Client: The target is N-alpha-acetyltransferase 40 from Baetidae: MGKSSKKWKENRMQRKEEIARIAKAQALVNAAKKQDNPLDKLSAFQKFSKDGLEVTISFCKAPDMNDKLKTEVMDLMRTNMKETYAQSDWGWKEKEKSEELFDEDAWYLLANDDKNGSMVAFSHFRFDMDEGRPVLYCYELQLNESTRRKGLGRRMMQVLEMFSWQANMEKIVLTILKNNPDAKAFFSAMKYELDETSPEDEFDETYCYEILSKERKIKTPQ

The starting minibinder is: NDEADALRAAIEALLERIEGEDSEAMEEAKRFLRAMLAALSGEDAEEQAKRAKREFRRLKPHRGRSVKHDIMQALEQLLMQFNIIFNYGR

Predicted complex (target, then binder):
Amino acid sequence: MGKSSKKWKENRMQRKEEIARIAKAQALVNAAKKQDNPLDKLSAFQKFSKDGLEVTISFCKAPDMNDKLKTEVMDLMRTNMKETYAQSDWGWKEKEKSEELFDEDAWYLLANDDKNGSMVAFSHFRFDMDEGRPVLYCYELQLNESTRRKGLGRRMMQVLEMFSWQANMEKIVLTILKNNPDAKAFFSAMKYELDETSPEDEFDETYCYEILSKERKIKTPQ
Amino acid sequence: NDEADALRAAIEALLERIEGEDSEAMEEAKRFLRAMLAALSGEDAEEQAKRAKREFRRLKPHRGRSVKHDIMQALEQLLMQFNIIFNYGR
Repeated sequence: MGKSSKKWKENRMQRKEEIARIAKAQALVNAAKKQDNPLDKLSAFQKFSKDGLEVTISFCKAPDMNDKLKTEVMDLMRTNMKETYAQSDWGWKEKEKSEELFDEDAWYLLANDDKNGSMVAFSHFRFDMDEGRPVLYCYELQLNESTRRKGLGRRMMQVLEMFSWQANMEKIVLTILKNNPDAKAFFSAMKYELDETSPEDEFDETYCYEILSKERKIKTPQ
Repeated sequence: NDEADALRAAIEALLERIEGEDSEAMEEAKRFLRAMLAALSGEDAEEQAKRAKREFRRLKPHRGRSVKHDIMQALEQLLMQFNIIFNYGR
């Protein structure tokens, strides 16, 4: 057989392998989304205590949120990010943000102050496909000002990372606005790196955002 | 080839479905879909495939926001089919 026949057989084999890889990735995402509460397995991570801050971390799905909680989430989102969005190419679009935050597929980590029960932080995340890879996508990590820089944000991201690895996601992915340097510093300190899918600025095309990710460590086959 | 024809038809159907959407993110989605069609036509296929990838990646921060989840899932599925055909079926 000539070179073209060998290349044809190699392409057929690689095509079959890629189809199977994508199907497996989709099955992992589907299985992850069937979980009732991924935090149940992580009881040691539900309490956070530092510098007088005592917090309980809990999980819920957006359809289970009551109106009071939805209002608290939107208020914190607005307080933290409205000006930053308004000063970016994206602008602040409250109706769109509300639809995103409270979509039926949105899952939440919530952090509540043990003293008064107030929500002091939240994260919105989803399991999804990303260019054929199974990922946890972190849509939001938002802390009120008084709880920042005490390690709560790190703890919440560590929980999301554990969710990702236990569900066999290949990476955890998020987007930051470039006009938010505190977010860049925070995720860089947590060893997040520029994701391969992040667009690069070019002569005639610039982006107000970057995509960051952390890859799962290679596992020993079972 | 039947798979490329099926993919073209699926891309054209989604373009028609979102034709009336005029947000900046939905215009990006249309540019993505048109770049895939151009790549499948054969002229400048490699450059059009690179353009399609760039346009798709510009959509990622808009998933579940200005590009609704079902549309984003459809776009992701079309991209995966496109990559298989373009990389292995030609």

Consultant: All structures and binding effects here are computed predictions, not measurements.

Client: The first candidate changes the binder's arginine 51 to lysine, proline 61 to glycine and glutamate 76 to tyrosine. What happens?

Consultant: Arg51 has no stable contact, Pro61 rests on the target's Trp90 and Tyr209, and Glu76 lies against the target's Met129 and Asp130, hydrogen bonding to the backbone of Glu131 and Gly132. The candidate is predicted to bind worse. The binder shifts, Gly61 only grazes the two rings, and Tyr76 keeps just the Glu131 backbone bond. Either loss could contribute.

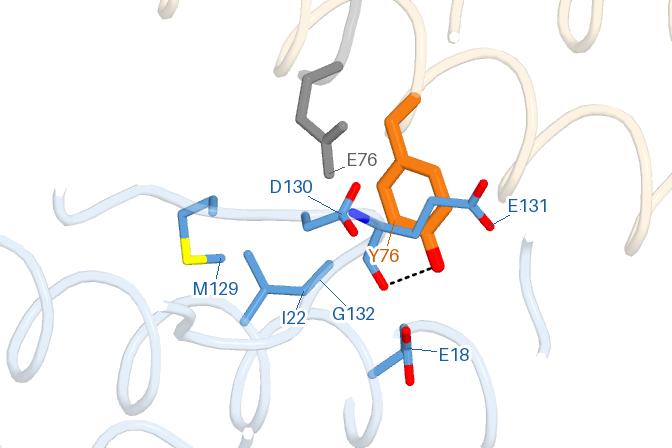
Glutamate 76 to tyrosine, with the old side chain gray, the new one orange and target residues, including Met129 through Gly132, blue. Throughout, dashed lines are the polar contacts of just the one model drawn; some don't hold up in repeat predictions, and the text doesn't count them.

Client: What about glutamate 76 to tyrosine alone?

Consultant: This isolates the residue bonded to the target's Glu131 and Gly132. Computed binding goes down sharply. No reliable pose emerges, so I can only infer that a bulky ring substitutes poorly for a carboxylate that accepts backbone hydrogen bonds.

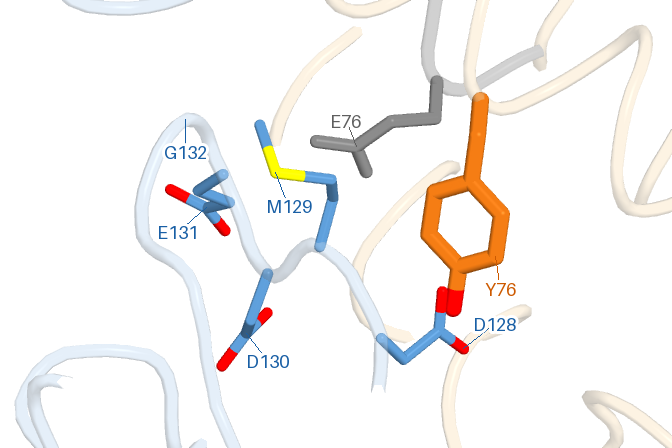
Glutamate 76 to tyrosine, with the target's Asp128 through Gly132.

Client: And arginine 54 to glutamate, lysine 68 to phenylalanine and glutamate 76 to isoleucine?

Consultant: Arg54 has no regular partner, Lys68 grazes the target's Glu99, and Glu76 makes those backbone bonds. The calculation strongly disfavors this candidate, and its placement is uncertain. Isoleucine's side chain cannot hydrogen bond, though the other changes may also matter.

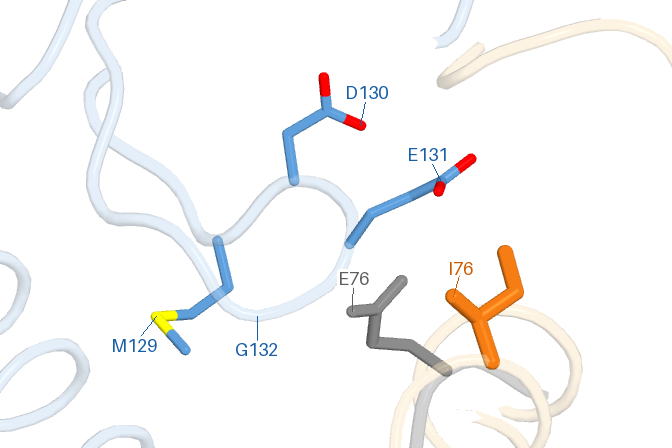
Glutamate 76 to isoleucine, with the target's Met129 through Gly132.

Client: How does valine 67 to glycine fare?

Consultant: Val67 sits in a binder loop without lasting target contact. The change is predicted to be tolerated, with binding about the same, and is not kept. Glycine finds no partner either, which probably explains the indifference.

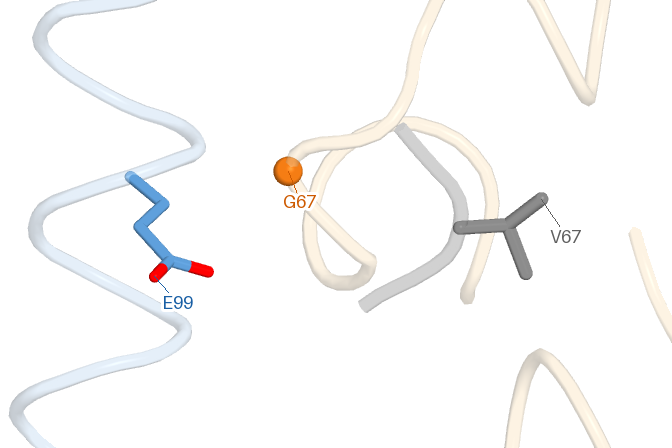
Valine 67 to glycine near the target's Glu99, with the old binder overlaid on the new pose.

Client: What of arginine 58 to lysine, histidine 62 to methionine and leucine 79 to tyrosine?

Consultant: On binder helix 3, Arg58 forms a salt bridge with the target's Glu205 and leans on Tyr207, while His62 brushes the target's Trp90. Leu79, on helix 4, just reaches the target's Glu131. This candidate is predicted to bind better and becomes the best design so far. Lys58 keeps both contacts, Met62 has none, and Tyr79 lies against Glu131. The ring's broader surface may help, but no change is tested alone.

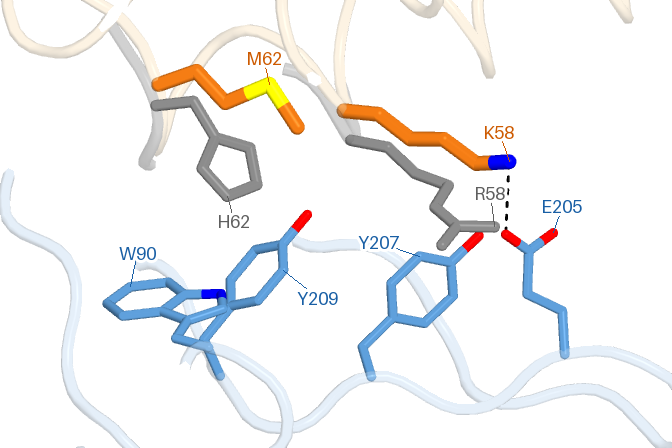
Arginine 58 to lysine and histidine 62 to methionine, with the target's Trp90, Glu205, Tyr207 and Tyr209.

Client: On that new background, what does glutamate 76 to tyrosine do?

Consultant: Glu76 still holds the target's backbone at Glu131 and Gly132. Replacing it is predicted to be very damaging. Tyr76 touches the target's Met129 but makes neither hydrogen bond, suggesting that packing alone cannot satisfy this loop.

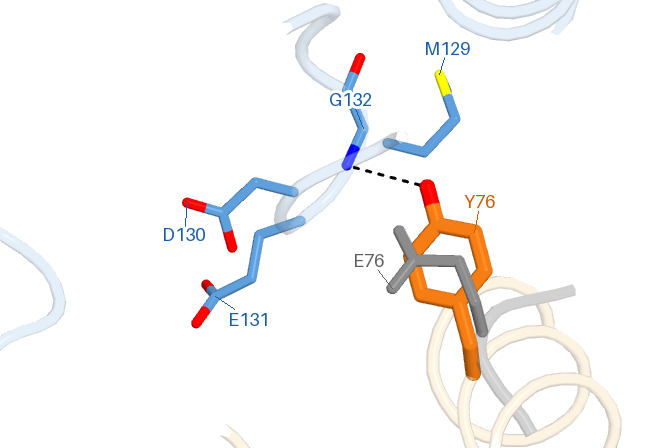
Glutamate 76 to tyrosine beside the target's Met129, Asp130, Glu131 and Gly132.

Client: Suppose we change glutamate 3 to aspartate, arginine 57 to glutamate and arginine 65 to glutamine.

Consultant: Glu3 pairs with the target's Arg15. Arg57 bridges to the target's Glu131, touches Thr197 and bonds to the Glu196 backbone, while Arg65 lies against the target's Trp90 and Glu100. Computed binding falls steeply. Asp3 keeps its salt bridge, but Glu57 turns to the target's Pro199, Tyr207 and Tyr209, and Gln65 makes only glancing contacts. Reversing a charge beside acidic loops is a plausible cost.

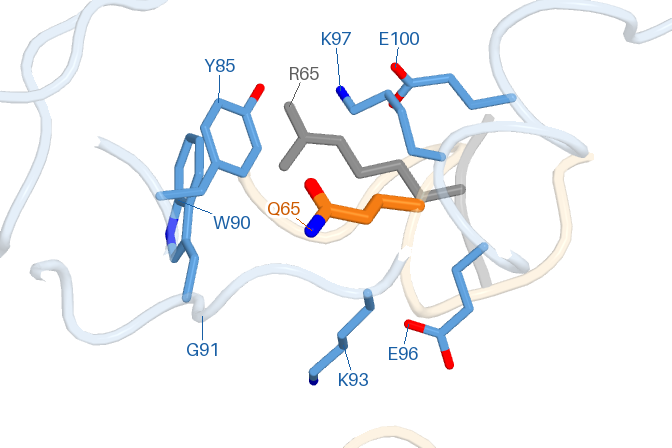
Arginine 65 to glutamine, with target residues including Trp90, Glu96 and Glu100.

Client: How about glutamate 3 to lysine, arginine 57 to alanine, arginine 63 to histidine and glutamate 76 to methionine?

Consultant: Glu3, Arg57 and Glu76 have the partners already described, and Arg63 bonds to the target's Met129 backbone and rests on Tyr139. The calculation disfavors the set. His63 finds hydrogen bonds to the target's Asp128 and Tyr139, but Lys3 and Ala57 give up salt bridges and Met76 offers only packing. The new bonds apparently fall short of replacing the old.

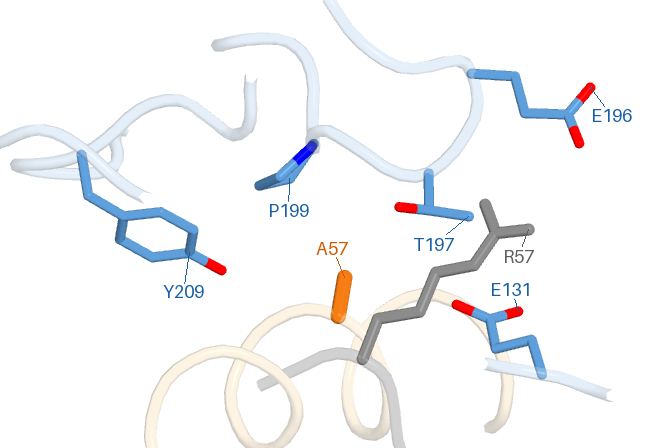
Arginine 57 to alanine, with the target's Glu131, Glu196, Thr197, Pro199 and Tyr209.

Client: And glutamate 3 to tyrosine, arginine 54 to histidine, lysine 58 to arginine and glycine 64 to glutamate?

Consultant: Glu3 pairs with the target's Arg15. Lys58 engages the target's Glu205 and Tyr207, which Arg54 only skims, and Gly64 lightly meets the target's Glu100, Arg126 and Tyr139. This candidate is predicted to bind much worse. Tyr3 trades a salt bridge for packing, and Glu64 lands near the target's Glu140, where repulsion may outweigh His54's new hydrogen bond to Glu205.

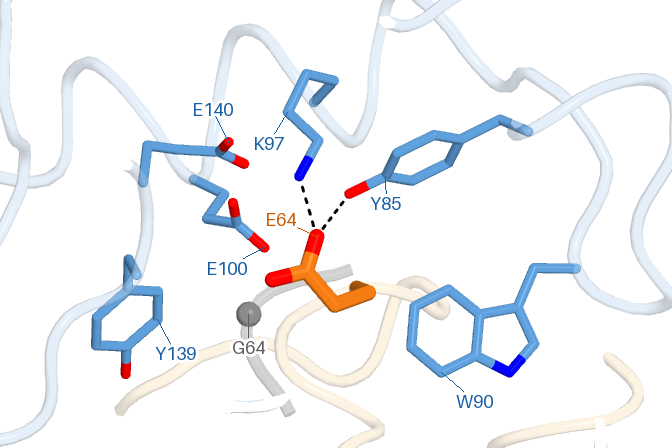
Glycine 64 to glutamate near the target's Glu100, Tyr139 and Glu140, with the old binder overlaid on the new pose.

Client: What follows from phenylalanine 56 to asparagine, proline 61 to valine, histidine 69 to arginine and tyrosine 88 to histidine?

Consultant: On the target, these respectively touch Glu131; Trp90 and Tyr209; Lys33 and Asp105, faintly; and Gln14, Arg15 and Glu18. The combination is predicted to be highly damaging. Asn56 and Val61 keep their partners, but Arg69 gains a salt bridge to Asp105 while approaching the positive Lys33, and His88 loses Arg15. The binder's Arg57 also rearranges, so the cost may be spread out.

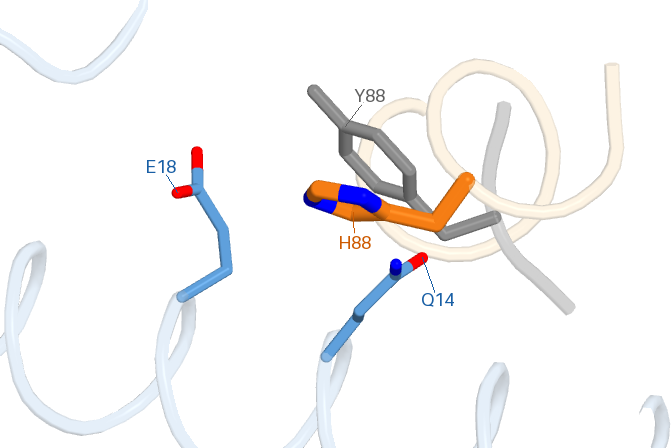
Tyrosine 88 to histidine near the target's Gln14 and Glu18, with the old binder overlaid on the new pose.

Client: What about glutamate 3 to glutamine, arginine 63 to isoleucine and tyrosine 88 to lysine?

Consultant: Glu3 and Tyr88 hold the target helix around Arg15, and Arg63 bonds to the target's Met129 backbone. Computed binding drops a long way. Gln3 scarcely reaches Arg15, Lys88 disengages, and Ile63 retains only packing against the target's Tyr139. Two separate patches seem to weaken together.

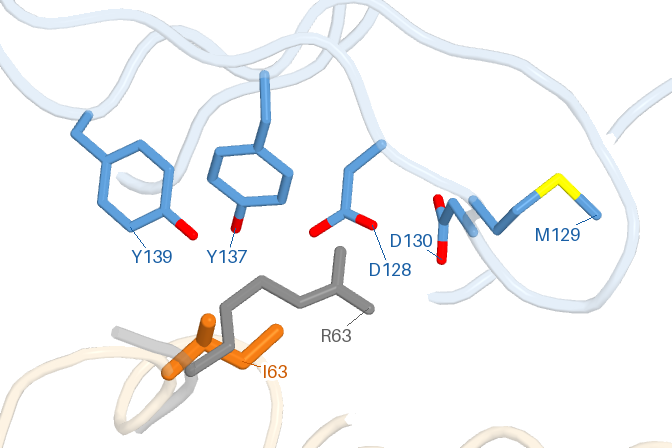
Arginine 63 to isoleucine, with the target's Asp128, Met129, Asp130, Tyr137 and Tyr139.

Client: And phenylalanine 56 to arginine, arginine 63 to leucine, arginine 65 to phenylalanine and serine 66 to glycine?

Consultant: Their respective target partners are Glu131; Met129 and Tyr139; Trp90 and Glu100; and Glu96, through a hydrogen bond. This candidate is heavily disfavored by the calculation. Phe65 nestles against the target's Tyr85, Trp90, Glu96 and Lys97, but the other three lose most or all contact. The added packing probably cannot repay those losses.

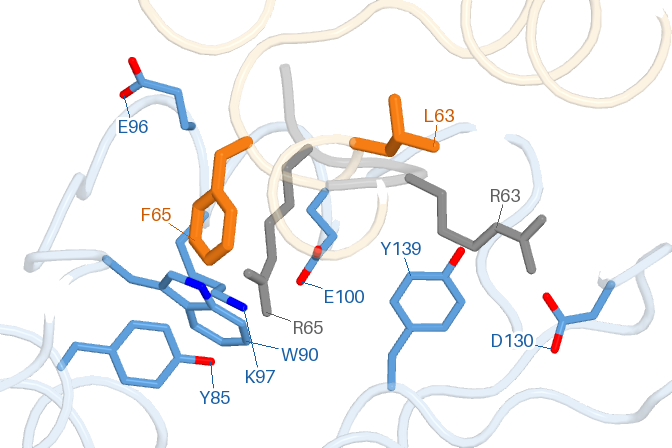
Arginine 65 to phenylalanine and arginine 63 to leucine, with target residues including Tyr85, Trp90 and Tyr139.

Client: How about arginine 54 to lysine, glycine 64 to serine, valine 67 to glycine and glycine 89 to aspartate?

Consultant: Arg54 and Gly64 only skim the target, around Glu205 and Glu100 respectively, and the loop residues Val67 and Gly89 have no stable partners. The calculation favors this candidate, making it the best design so far. Lys54 bridges to the target's Glu202 and Glu205, Ser64 hydrogen bonds to its Glu100 and touches Tyr139, and Asp89 pairs with its Arg15. These polar matches probably share the credit, since valine 67 to glycine alone made little difference earlier.

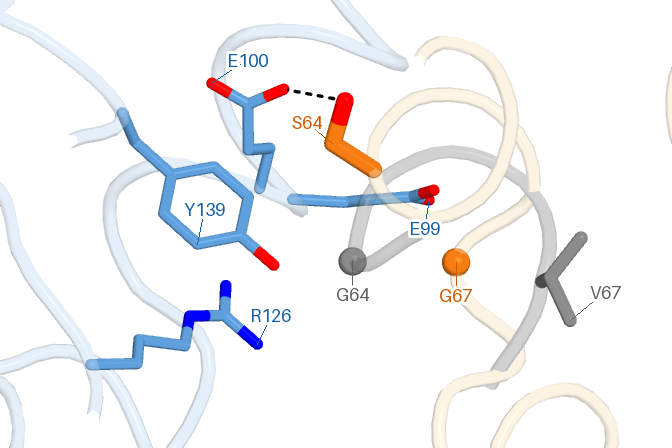
Glycine 64 to serine and valine 67 to glycine, with the target's Glu99, Glu100, Arg126 and Tyr139.

Client: What happens with aspartate 5 to glutamate, arginine 17 to glutamate, arginine 65 to phenylalanine and glutamine 73 to glutamate?

Consultant: Asp5 and Arg17, on binder helix 1, lack lasting contacts. Arg65 rests on the target's Trp90 near the like-charged Lys93, and Gln73 grazes the target's Lys33. Computed binding is essentially unchanged, so these are not carried forward. Glu73 forms a salt bridge with Lys33 while Phe65 loses contact, and the two effects may cancel.

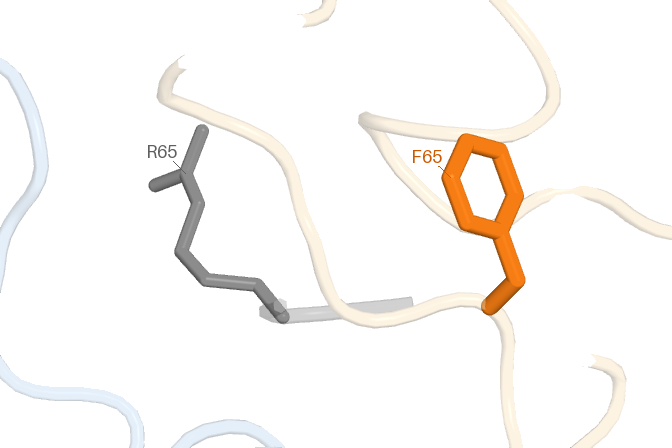
Arginine 65 to phenylalanine, with the old binder overlaid on the new pose and no target residue close enough to draw.

Client: And histidine 69 to tryptophan by itself?

Consultant: His69, on binder helix 4, hardly reaches the target's Asp105, Arg126 and Asp128. The change is predicted to be advantageous and joins the best design so far. Trp69 packs against all three, and the binder's Gln73 gains a hydrogen bond to Asp128. The larger ring likely fills space that histidine leaves open, without adding a charge.

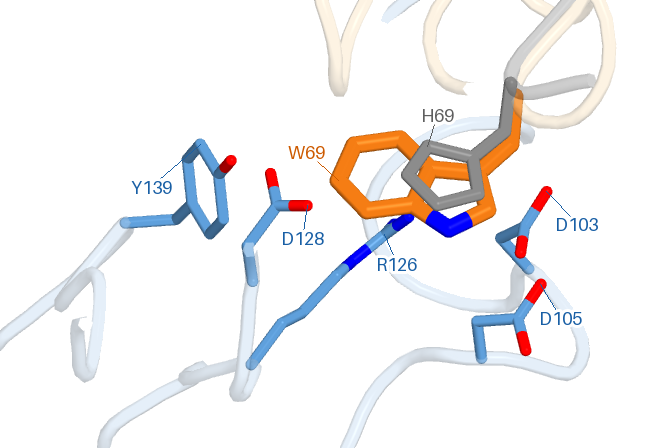
Histidine 69 to tryptophan, with target residues including Asp105, Arg126 and Asp128.

Client: What of glutamate 3 to methionine, lysine 58 to glutamate, glutamine 73 to arginine and tyrosine 79 to valine?

Consultant: The first three engage the target's Arg15, Glu205 and Asp128 respectively, while Tyr79 now has no stable contact. The candidate is predicted to bind far worse. There is no dependable pose to interpret, but removing two salt bridges and putting an acid opposite Glu205 are plausible causes.

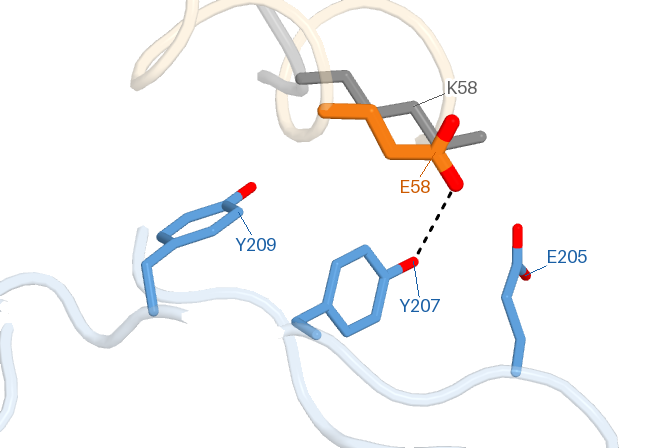
Lysine 58 to glutamate, with the target's Glu205, Tyr207 and Tyr209.

Client: How does arginine 65 to phenylalanine do alone?

Consultant: Arg65 here lies against the target's Trp90 and Glu100. Computed binding goes down. Phe65 makes no lasting contact, and the binder's Gln73 loses its bond to the target's Asp128. A flexible, positive side chain seems to suit this spot better than a ring, which finds packing in only one of three backgrounds.

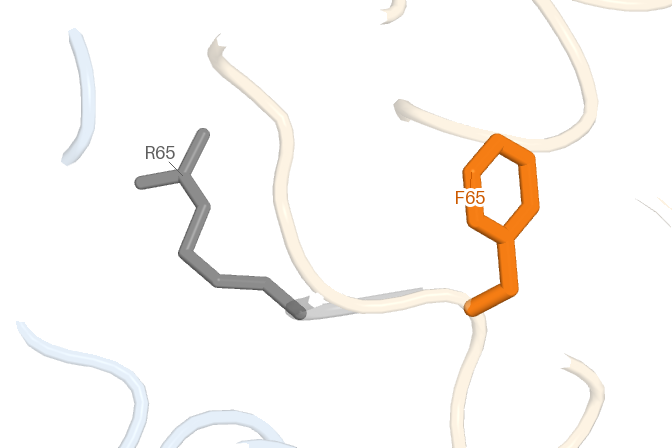
Arginine 65 to phenylalanine, with the old binder overlaid on the new pose and no target residue within drawing range.

Client: And arginine 57 to tyrosine, tryptophan 69 to phenylalanine and glutamate 76 to aspartate?

Consultant: Arg57 and Glu76 grip the target's Glu131 loop, and Trp69 covers the target's Asp105, Arg126 and Asp128. The calculation strongly disfavors this candidate. Tyr57 hydrogen bonds to Glu131 without a salt bridge, Phe69 keeps only Arg126, and Asp76 loses the backbone bonds while sitting near the target's negative Asp130. Reach probably matters as well as charge.

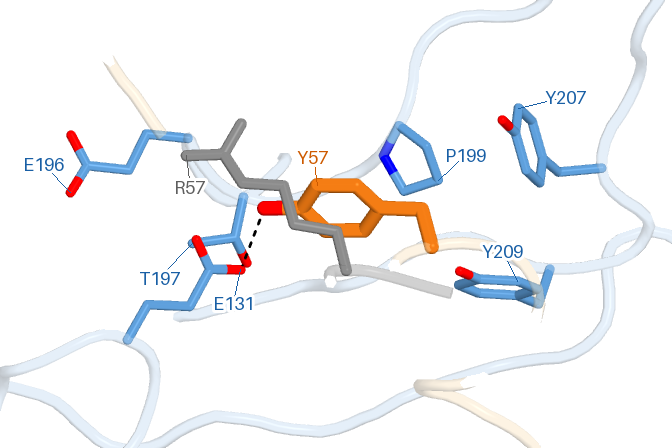
Arginine 57 to tyrosine, with target residues including Glu131, Pro199 and Tyr209.

Client: Which design is best overall?

Consultant: The one carrying Lys54, Lys58, Met62, Ser64, Gly67, Trp69, Tyr79 and Asp89. It is predicted to bind far better than the start, with a confidently modelled interface: NDEADALRAAIEALLERIEGEDSEAMEEAKRFLRAMLAALSGEDAEEQAKRAKKEFRKLKPMRSRSGKWDIMQALEQLYMQFNIIFNYDR

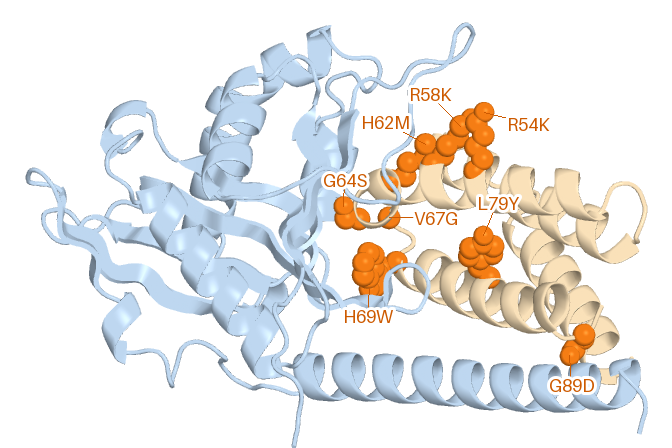
The final complex, with the target pale blue, the binder pale orange and side chains that differ from the start as orange spheres.

Client: What does this target want from a binder?

Consultant: The predictions favor a positive helix 3 facing the target's acids: Lys54 and Lys58 at Glu205, Arg57 at Glu131, Lys60 at Asp130 and Asp195, and Arg63 at Asp128. Alongside them, Pro61 and Arg65 cover the target's Trp90, and a small, polar Ser64 bonds to its Glu100.

On helix 4, they favor a large ring at 69 and glutamate at 76, long enough to reach the target's Glu131 and Gly132 backbone. The binder's Met80, Ile84 and Tyr88 supply hydrophobic packing along the target helix bearing Arg15, whose charge is met by binder acids at 3 and 89.

The calculations argue against replacing the binder's Glu76, putting acids at 57, 58 or 64, or trading its interface arginines for hydrophobic residues. Single changes support the preferences at 65, 69 and 76; the rest are inferred from grouped changes or modelled contacts.